Q: What surface of the target does the binder cover?

A: A largely helical face of an acyl carrier protein from Actinomycetes, where hydrophobic side chains lie among polar and charged ones. The structures and outcomes here are all computed, and no effect on binding comes from an experiment.

Q: The target's sequence is: MSEEQWSAAFREILIRHLPMAEAMVEPDAALAGLGLDSLGTVNLVLELEDSLGVSIPDELLVRETFLSAATLWTAVSGLLMEPGHT

The starting minibinder, our initial reference, is: SELEEILKLLDEEEKEEIEEFVYSLFRKHLGEFNERDYFIIEIVIEDLIEMVREKKKKGTKDPEELEKEIEEYAIEVLKRLKKLDKREAKKQR

Computed backbone of the complex, before any changes:
């Protein structure tokens, strides 16, 4: 899967967990301000892992990671780029 | 009136009750917390505080119904978090 395909899949998954988001999510918009709550956060992680084939380590499951779409994508894309990711 | 303004704000006792409930519930099912658990628990507490604030703003004051919604939300998050728990994926006991 190409980086553009993963980025598109990431955005589709993310927006499903943002009840206040419209069709597009600005990279720096606060996810909490778009309605991401605790249930949404856990469900989002589960869906990202299943759909993108990553295992998000507990160390990344912190407030800083979930500040915005950009911070979350940075964490997820970093996992996709690591050797040993398959 | 001033009573209505007070009811729109969550007092410290209500916040402490929510915090104690969530920590107690999660501790029973997870045991010791790691950093991820603390992060999720903090958001659950924030969500529940906002839920109570919203219910008070709308004038919904049935305490039993509110307590049930709080409990159901926290339990649902806990179930999802347990699916994420990598220790269960390793079949730890």
């Amino acid at each position: 899967m190409s980086e553009e395909q993963w980025s598109a899949a990431f955005r589709e998954i993310l927006i499903r967990h943002l009840p206040m988001a419209e069709a597009m999510v600005e990279p720096d918009a606060a996810l909490a301000g778009l309605g991401l709550d605790s249930l949404g956060t856990v469900n989002l992680v589960l869906e990202l892992e299943d759909s993108l084939g990553v295992s998000i380590p507990d160390e990344l499951l912190v407030r800083e990671t979930f500040l915005s779409a950009a911070t979350l994508w940075t964490a997820v894309s970093g996992l996709l780029m690591e050797p040993g990711h398959t | 009136s001033e009573l209505e303004e007070i009811l729109k704000l969550l007092d410290e006792e209500e916040k402490e009750e929510i915090e104690e409930f969530v920590y107690s519930l999660f501790r029973k099912h997870l045991g010791e917390f790691n950093e991820r658990d603390y992060f999720i628990i903090e958001i659950v507490i924030e969500d529940l505080i906002e839920m109570v604030r919203e219910k008070k703003k709308k004038g919904t004051k049935d305490p039993e119904e509110l307590e049930k919604e709080i409990e159901e939300y926290a339990i649902e998050v806990l179930k999802r978090l347990k699916k994420l728990d990598k220790r269960e994926a390793k079949k730890q006991r």

What happens with binder mutations F39I+E42L+L84R+K86R?

A: Phe39 sits against target Thr41, Leu61, Val62, Arg63 and Phe66, Glu42 pairs with target Arg63, Leu84 touches target Val45 and Leu46, and Lys86 has no steady partner. The variant ranks far worse, with no reliable pose. Lost hydrophobic packing may contribute, but no mutation is isolated.

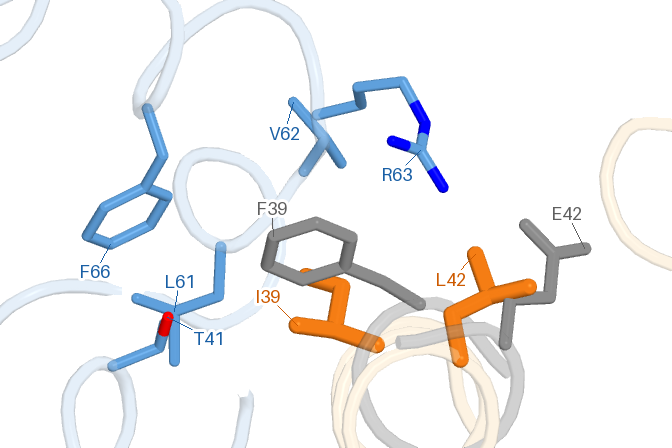
F39I and E42L overlaid on the reference pose near target Leu61, Val62, Arg63 and Phe66, with old side chains gray, new ones orange and target residues blue. Dashes in these pictures mark polar contacts in a single prediction; the text goes by what most predictions agree on, which may be fewer bonds.

Q: And K57D?

A: Lys57, in the binder's third helix, makes no lasting target contact. The ranking is about the same. Aspartate makes none either, probably why the charge reversal is tolerated.

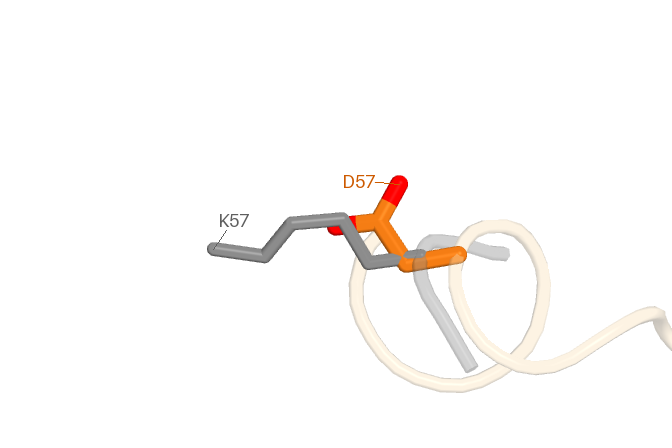
K57D, with no target residue close enough to draw.

Q: What does V77T do?

A: Val77, in the fourth helix, rests on target Ser38 and Leu39. By the model, the variant is far less likely to bind. Threonine keeps both contacts and hydrogen-bonds to Ser38, but contacts elsewhere with target Asp58 and Leu46 drop out. The local changes don't explain so large a fall.

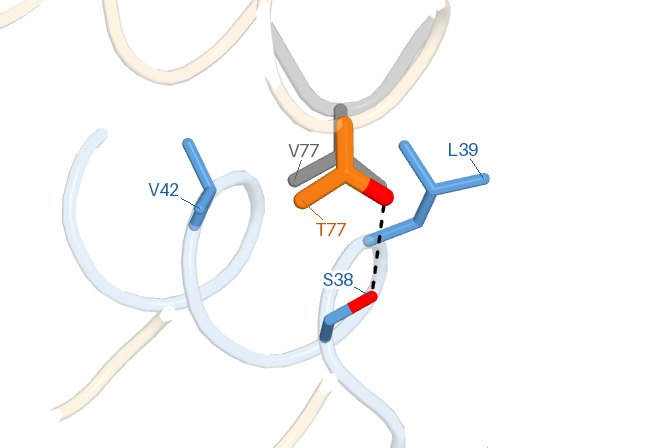
V77T beside target Ser38, Leu39 and Val42.

Q: How about R36L?

A: Arg36 forms a salt bridge with target Asp58 and touches target Leu61. This ranks worse. Leucine retains only Leu61, suggesting that the charge pair is useful.

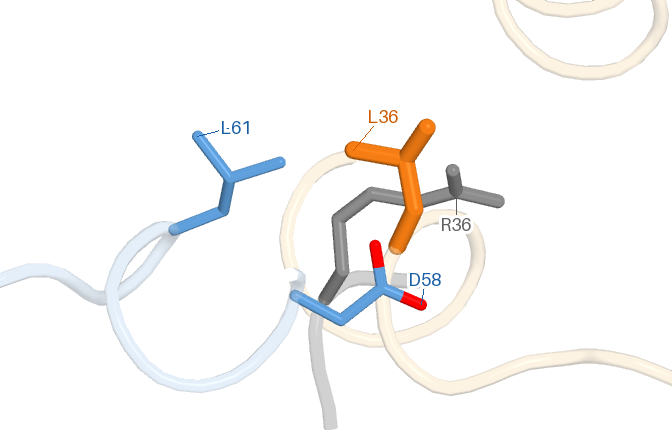
R36L with target Asp58 and Leu61.

Q: What comes of I40V?

A: Ile40 lies against target Val42. The mutation ranks far worse. Valine still reaches Val42, while neighboring contacts rearrange, so the missing methyl group may matter for a snug fit.

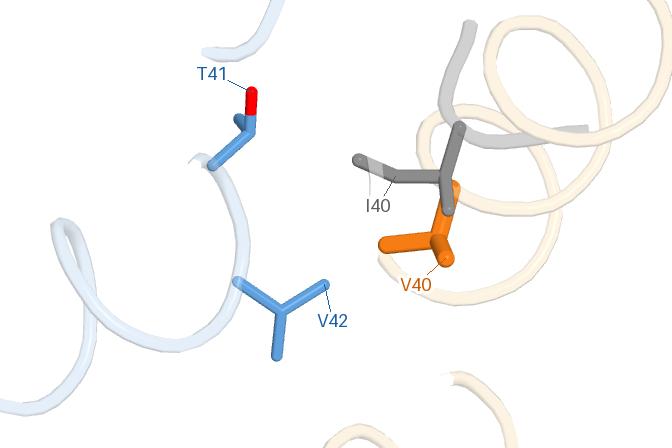
I40V near target Thr41 and Val42.

Q: And I40V+V44M+E46R+L84V?

A: On the target, Ile40 meets Val42, Val44 meets Ser38, Glu46 pairs with Arg63, and Leu84 covers Val45 and Leu46. The model finds binding far less likely and cannot place the binder with confidence. I40V is costly alone, and Arg46 might repel target Arg63.

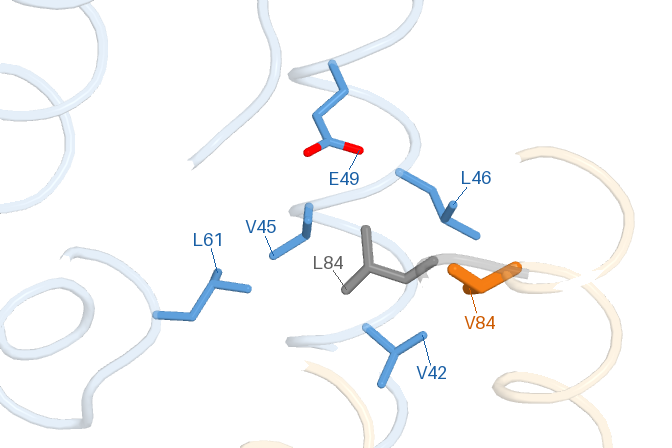
L84V among target Val42, Val45, Leu46, Glu49 and Leu61.

Q: What about D47M?

A: Asp47 hydrogen-bonds to both the side chain and backbone of target Ser38, despite lying near the like-charged target Asp37. The replacement ranks far worse. No dependable pose emerges, plausibly because methionine cannot reproduce those bonds.

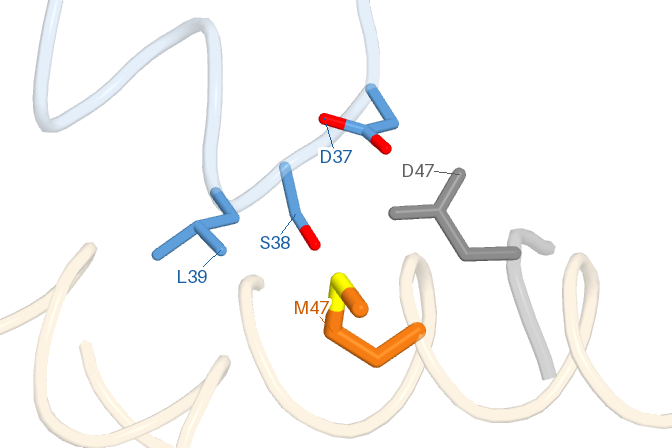
D47M overlaid on the reference pose by target Asp37, Ser38 and Leu39.

Q: How does F39R+E46R+E76D+K86G fare?

A: Phe39 fills the target patch around Leu61 and Phe66, Glu46 pairs with target Arg63, Glu76 touches target Leu39, and Lys86 lacks a regular partner. It ranks far worse, and its placement is uncertain. Two new arginines near target Arg63 are a possible cause.

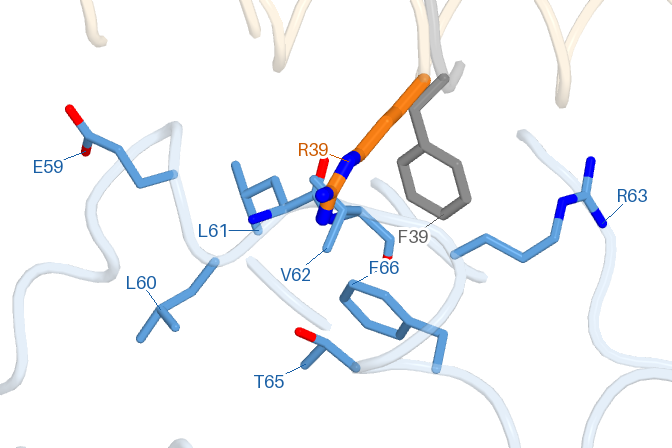
F39R overlaid on the reference pose near target Leu61, Val62, Arg63 and Phe66.

Q: What happens with I43L+Y73H+V77T+K91R?

A: Ile43 touches target Asp37 and Ser38. Tyr73 hydrogen-bonds to that serine and touches target Leu39, Val77 contacts both, and Lys91 has no steady partner. This round ranks better and becomes the reference.

On the target, Leu43 now meets Ser38 and Thr41, His73 touches Asp37, and both His73 and Thr77 hydrogen-bond to Ser38. Arg91 adds a salt bridge to target Glu49 and a hydrogen bond to target Ser55. These polar links may help, but credit belongs to the set, especially as V77T alone ranks far worse.

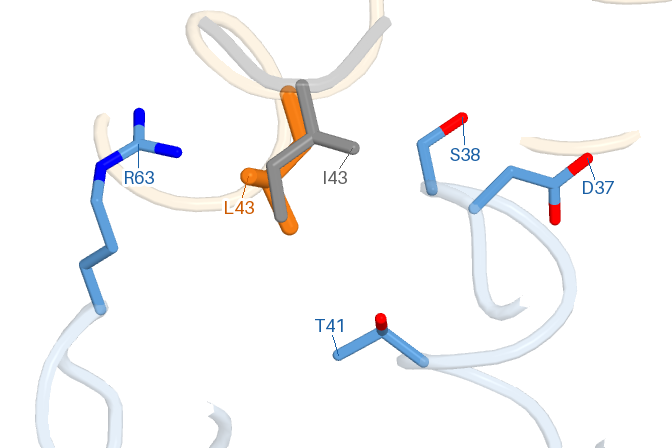
I43L with target Asp37, Ser38, Thr41 and Arg63.

Q: And R36Q+F39M+R80K+R91W?

A: Arg36 and Arg91 pair with target Asp58 and Glu49, respectively. Phe39 occupies its hydrophobic patch, and Arg80 lies over target Leu39 and Val42 while hydrogen-bonding to target Asn43. Binding is far less likely, by the model, and the pose is unresolved. Removing two salt bridges and an aromatic ring may be too much together.

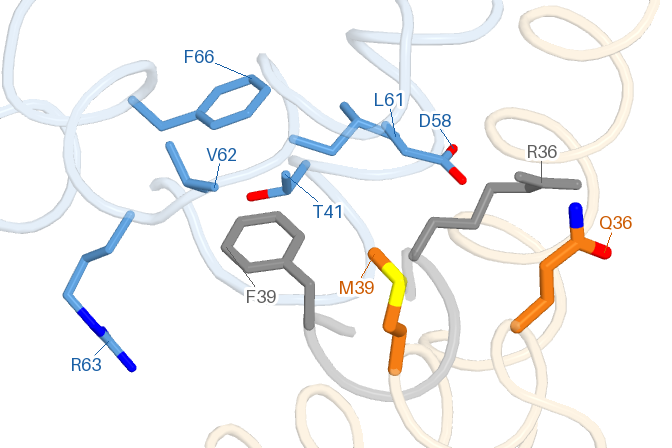
F39M and R36Q overlaid on the reference pose near target Asp58, Leu61, Val62 and Phe66.

Q: What does D47E do?

A: Asp47 holds target Ser38 through hydrogen bonds. Glutamate ranks far worse. It preserves those bonds and presses against target Asp37 and Ser38, while binder Thr77 loses target Leu39. The extra length perhaps crowds the site.

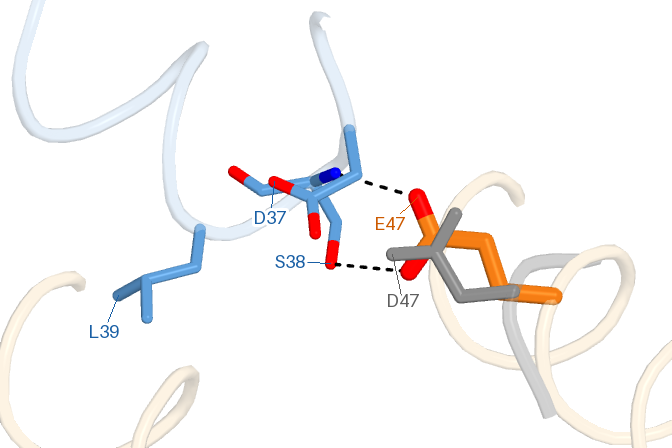
D47E beside target Asp37, Ser38 and Leu39.

Q: How about E42Q+L43K+L84M+R91H?

A: On the target, Glu42 grazes Arg63, Leu43 meets Ser38 and Thr41, Leu84 covers Val45 and Leu46, and Arg91 engages Glu49 and Ser55. The combination ranks far worse, without a trustworthy pose. Burying lysine's charge could be one problem.

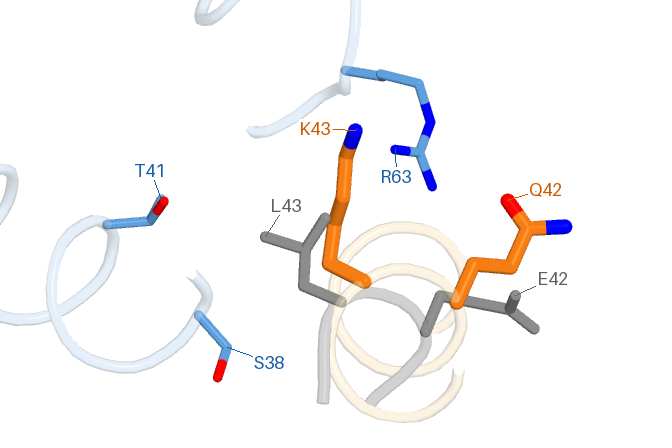
L43K and E42Q overlaid on the reference pose near target Ser38, Thr41 and Arg63.

Q: And D11P?

A: Asp11, in the binder's second helix, has no steady target contact. By the model, this variant is more likely to bind, and it becomes the reference. Proline has none either, so contacts don't explain the gain. It might stiffen the binder's backbone.

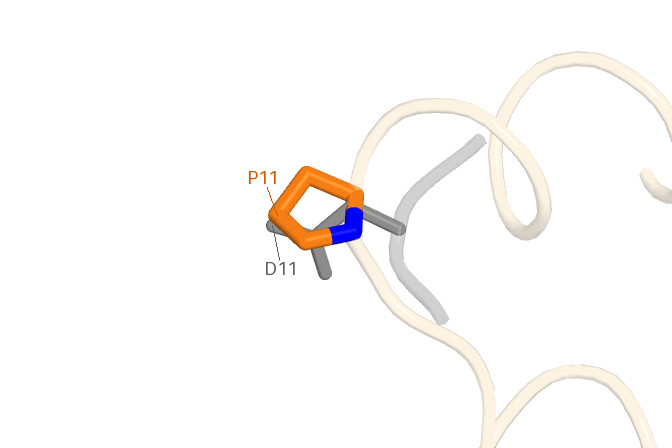
D11P, with no target residue near enough to show.

Q: What comes of F39Y+D47E+T77S+R80L?

A: Phe39 contacts target Leu61, Val62, Arg63 and Phe66. Asp47 and Thr77 hydrogen-bond to target Ser38, and Arg80 to target Asn43. The set ranks far worse. Tyr39 and Glu47 keep the main contacts, but Ser77 only brushes the target serine, Leu80 trades its hydrogen bond for packing, and binder His73 loses its bond too. A weakened polar network may be responsible, though D47E is already costly alone.

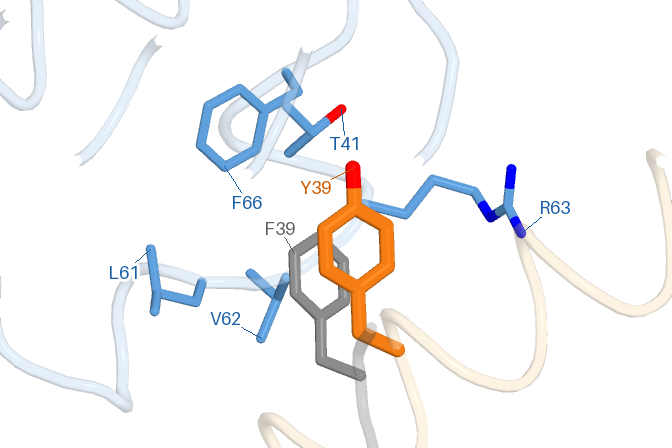
F39Y against target Thr41, Leu61, Val62, Arg63 and Phe66.

Q: What about D47N?

A: Asp47 bonds to target Ser38, next to target Asp37. Asparagine is far less likely to bind, by the model, and yields no convincing pose. Together with methionine and glutamate, this suggests the site needs both aspartate's charge and its short reach.

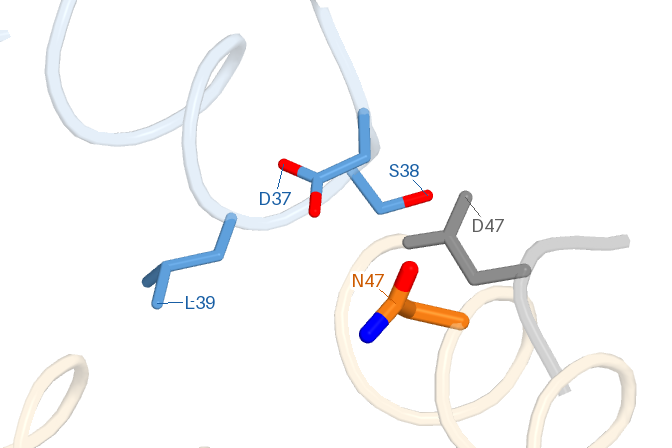
D47N overlaid on the reference pose by target Asp37, Ser38 and Leu39.

Q: How does E76K fare?

A: Glu76 leans on target Leu39. The ranking is essentially unchanged, so the reference stays. Lysine keeps the contact, which probably depends on the side chain's carbon stem more than its charge.

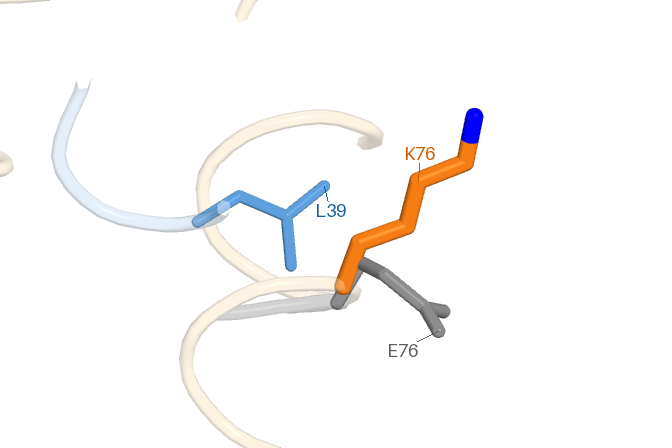
E76K next to target Leu39.

Q: And I40V+E76Q+R80N+R91M?

A: On the target, Ile40 touches Val42, Glu76 touches Leu39, Arg80 spans both and bonds to Asn43, and Arg91 engages Glu49 and Ser55. This ranks far worse. Val40, Gln76 and Asn80 retain their partners, but Met91 only rests on target Ser55, losing both polar links. That may contribute, as may I40V, given its earlier result.

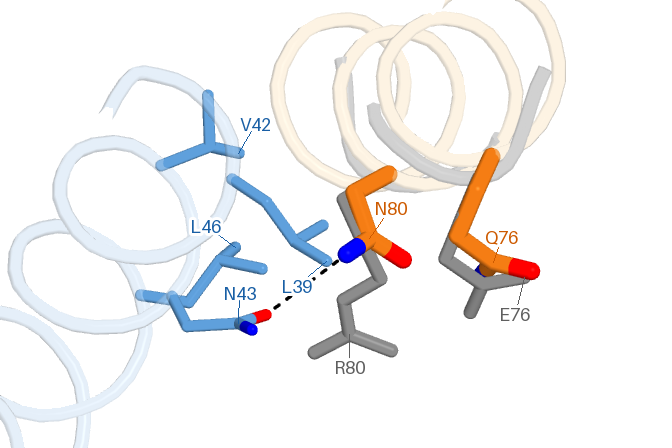
R80N and E76Q near target Leu39, Val42, Asn43 and Leu46.

Q: What does E35Q do?

A: Glu35 touches the like-charged target Asp58. The variant ranks level with the reference and is not carried forward. Glutamine removes the charge and hydrogen-bonds to Asp58's backbone, apparently to little net effect.

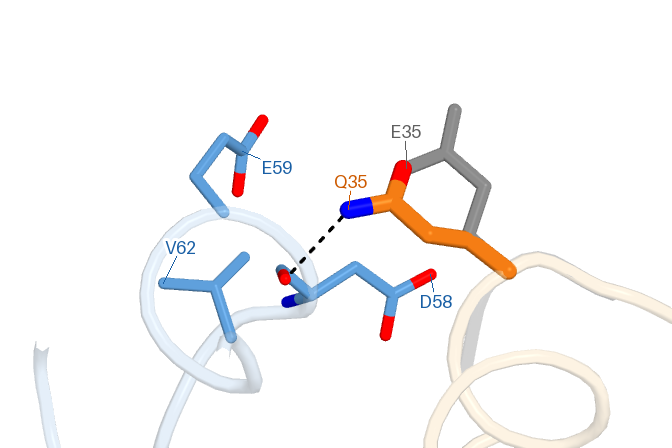
E35Q with target Asp58, Glu59 and Val62.

Q: Which design is best overall?

A: The one carrying D11P+I43L+Y73H+V77T+K91R, which ranks better than the start and has a confidently predicted interface. Its sequence is: SELEEILKLLPEEEKEEIEEFVYSLFRKHLGEFNERDYFIIELVIEDLIEMVREKKKKGTKDPEELEKEIEEHAIETLKRLKKLDKREAKRQR

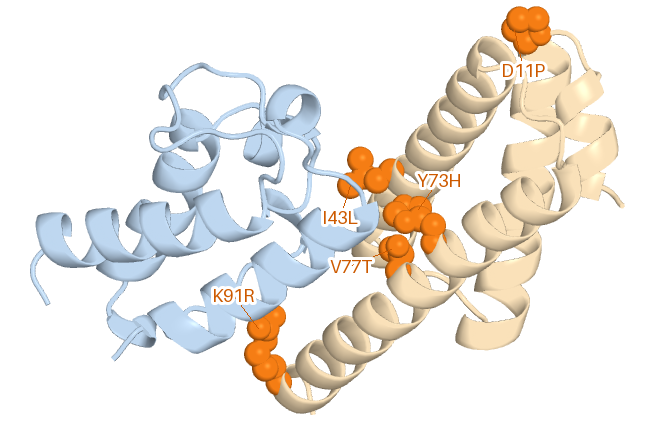
The final complex, with the target pale blue, the binder pale orange and side chains that differ from the start as orange spheres.

Q: What does this target want from a binder?

A: The predictions favor polar partners around target Ser38, above all binder Asp47, joined by His73 and Thr77 in the combination that includes Leu43 and Arg91. They favor full-sized hydrophobic side chains alongside: Ile40 on target Val42, Phe39 on the Leu61 and Phe66 patch, and Leu84 on Val45 and Leu46, although binder positions 39 and 84 change only in groups.

Around that core, the favored design pairs binder Arg36 with target Asp58, Arg87 and Arg91 with target Glu49, and Glu42 and Glu46 with target Arg63, while Arg80 bonds to target Asn43. Away from the interface, Pro11 is favored, and binder positions 35, 57 and 76 tolerate the charge changes tried.

The predictions argue against lengthening or neutralizing Asp47, shortening Ile40, losing Arg36's salt bridge, or introducing Thr77 on its own. With less certainty, they also discourage positive charge facing target Arg63.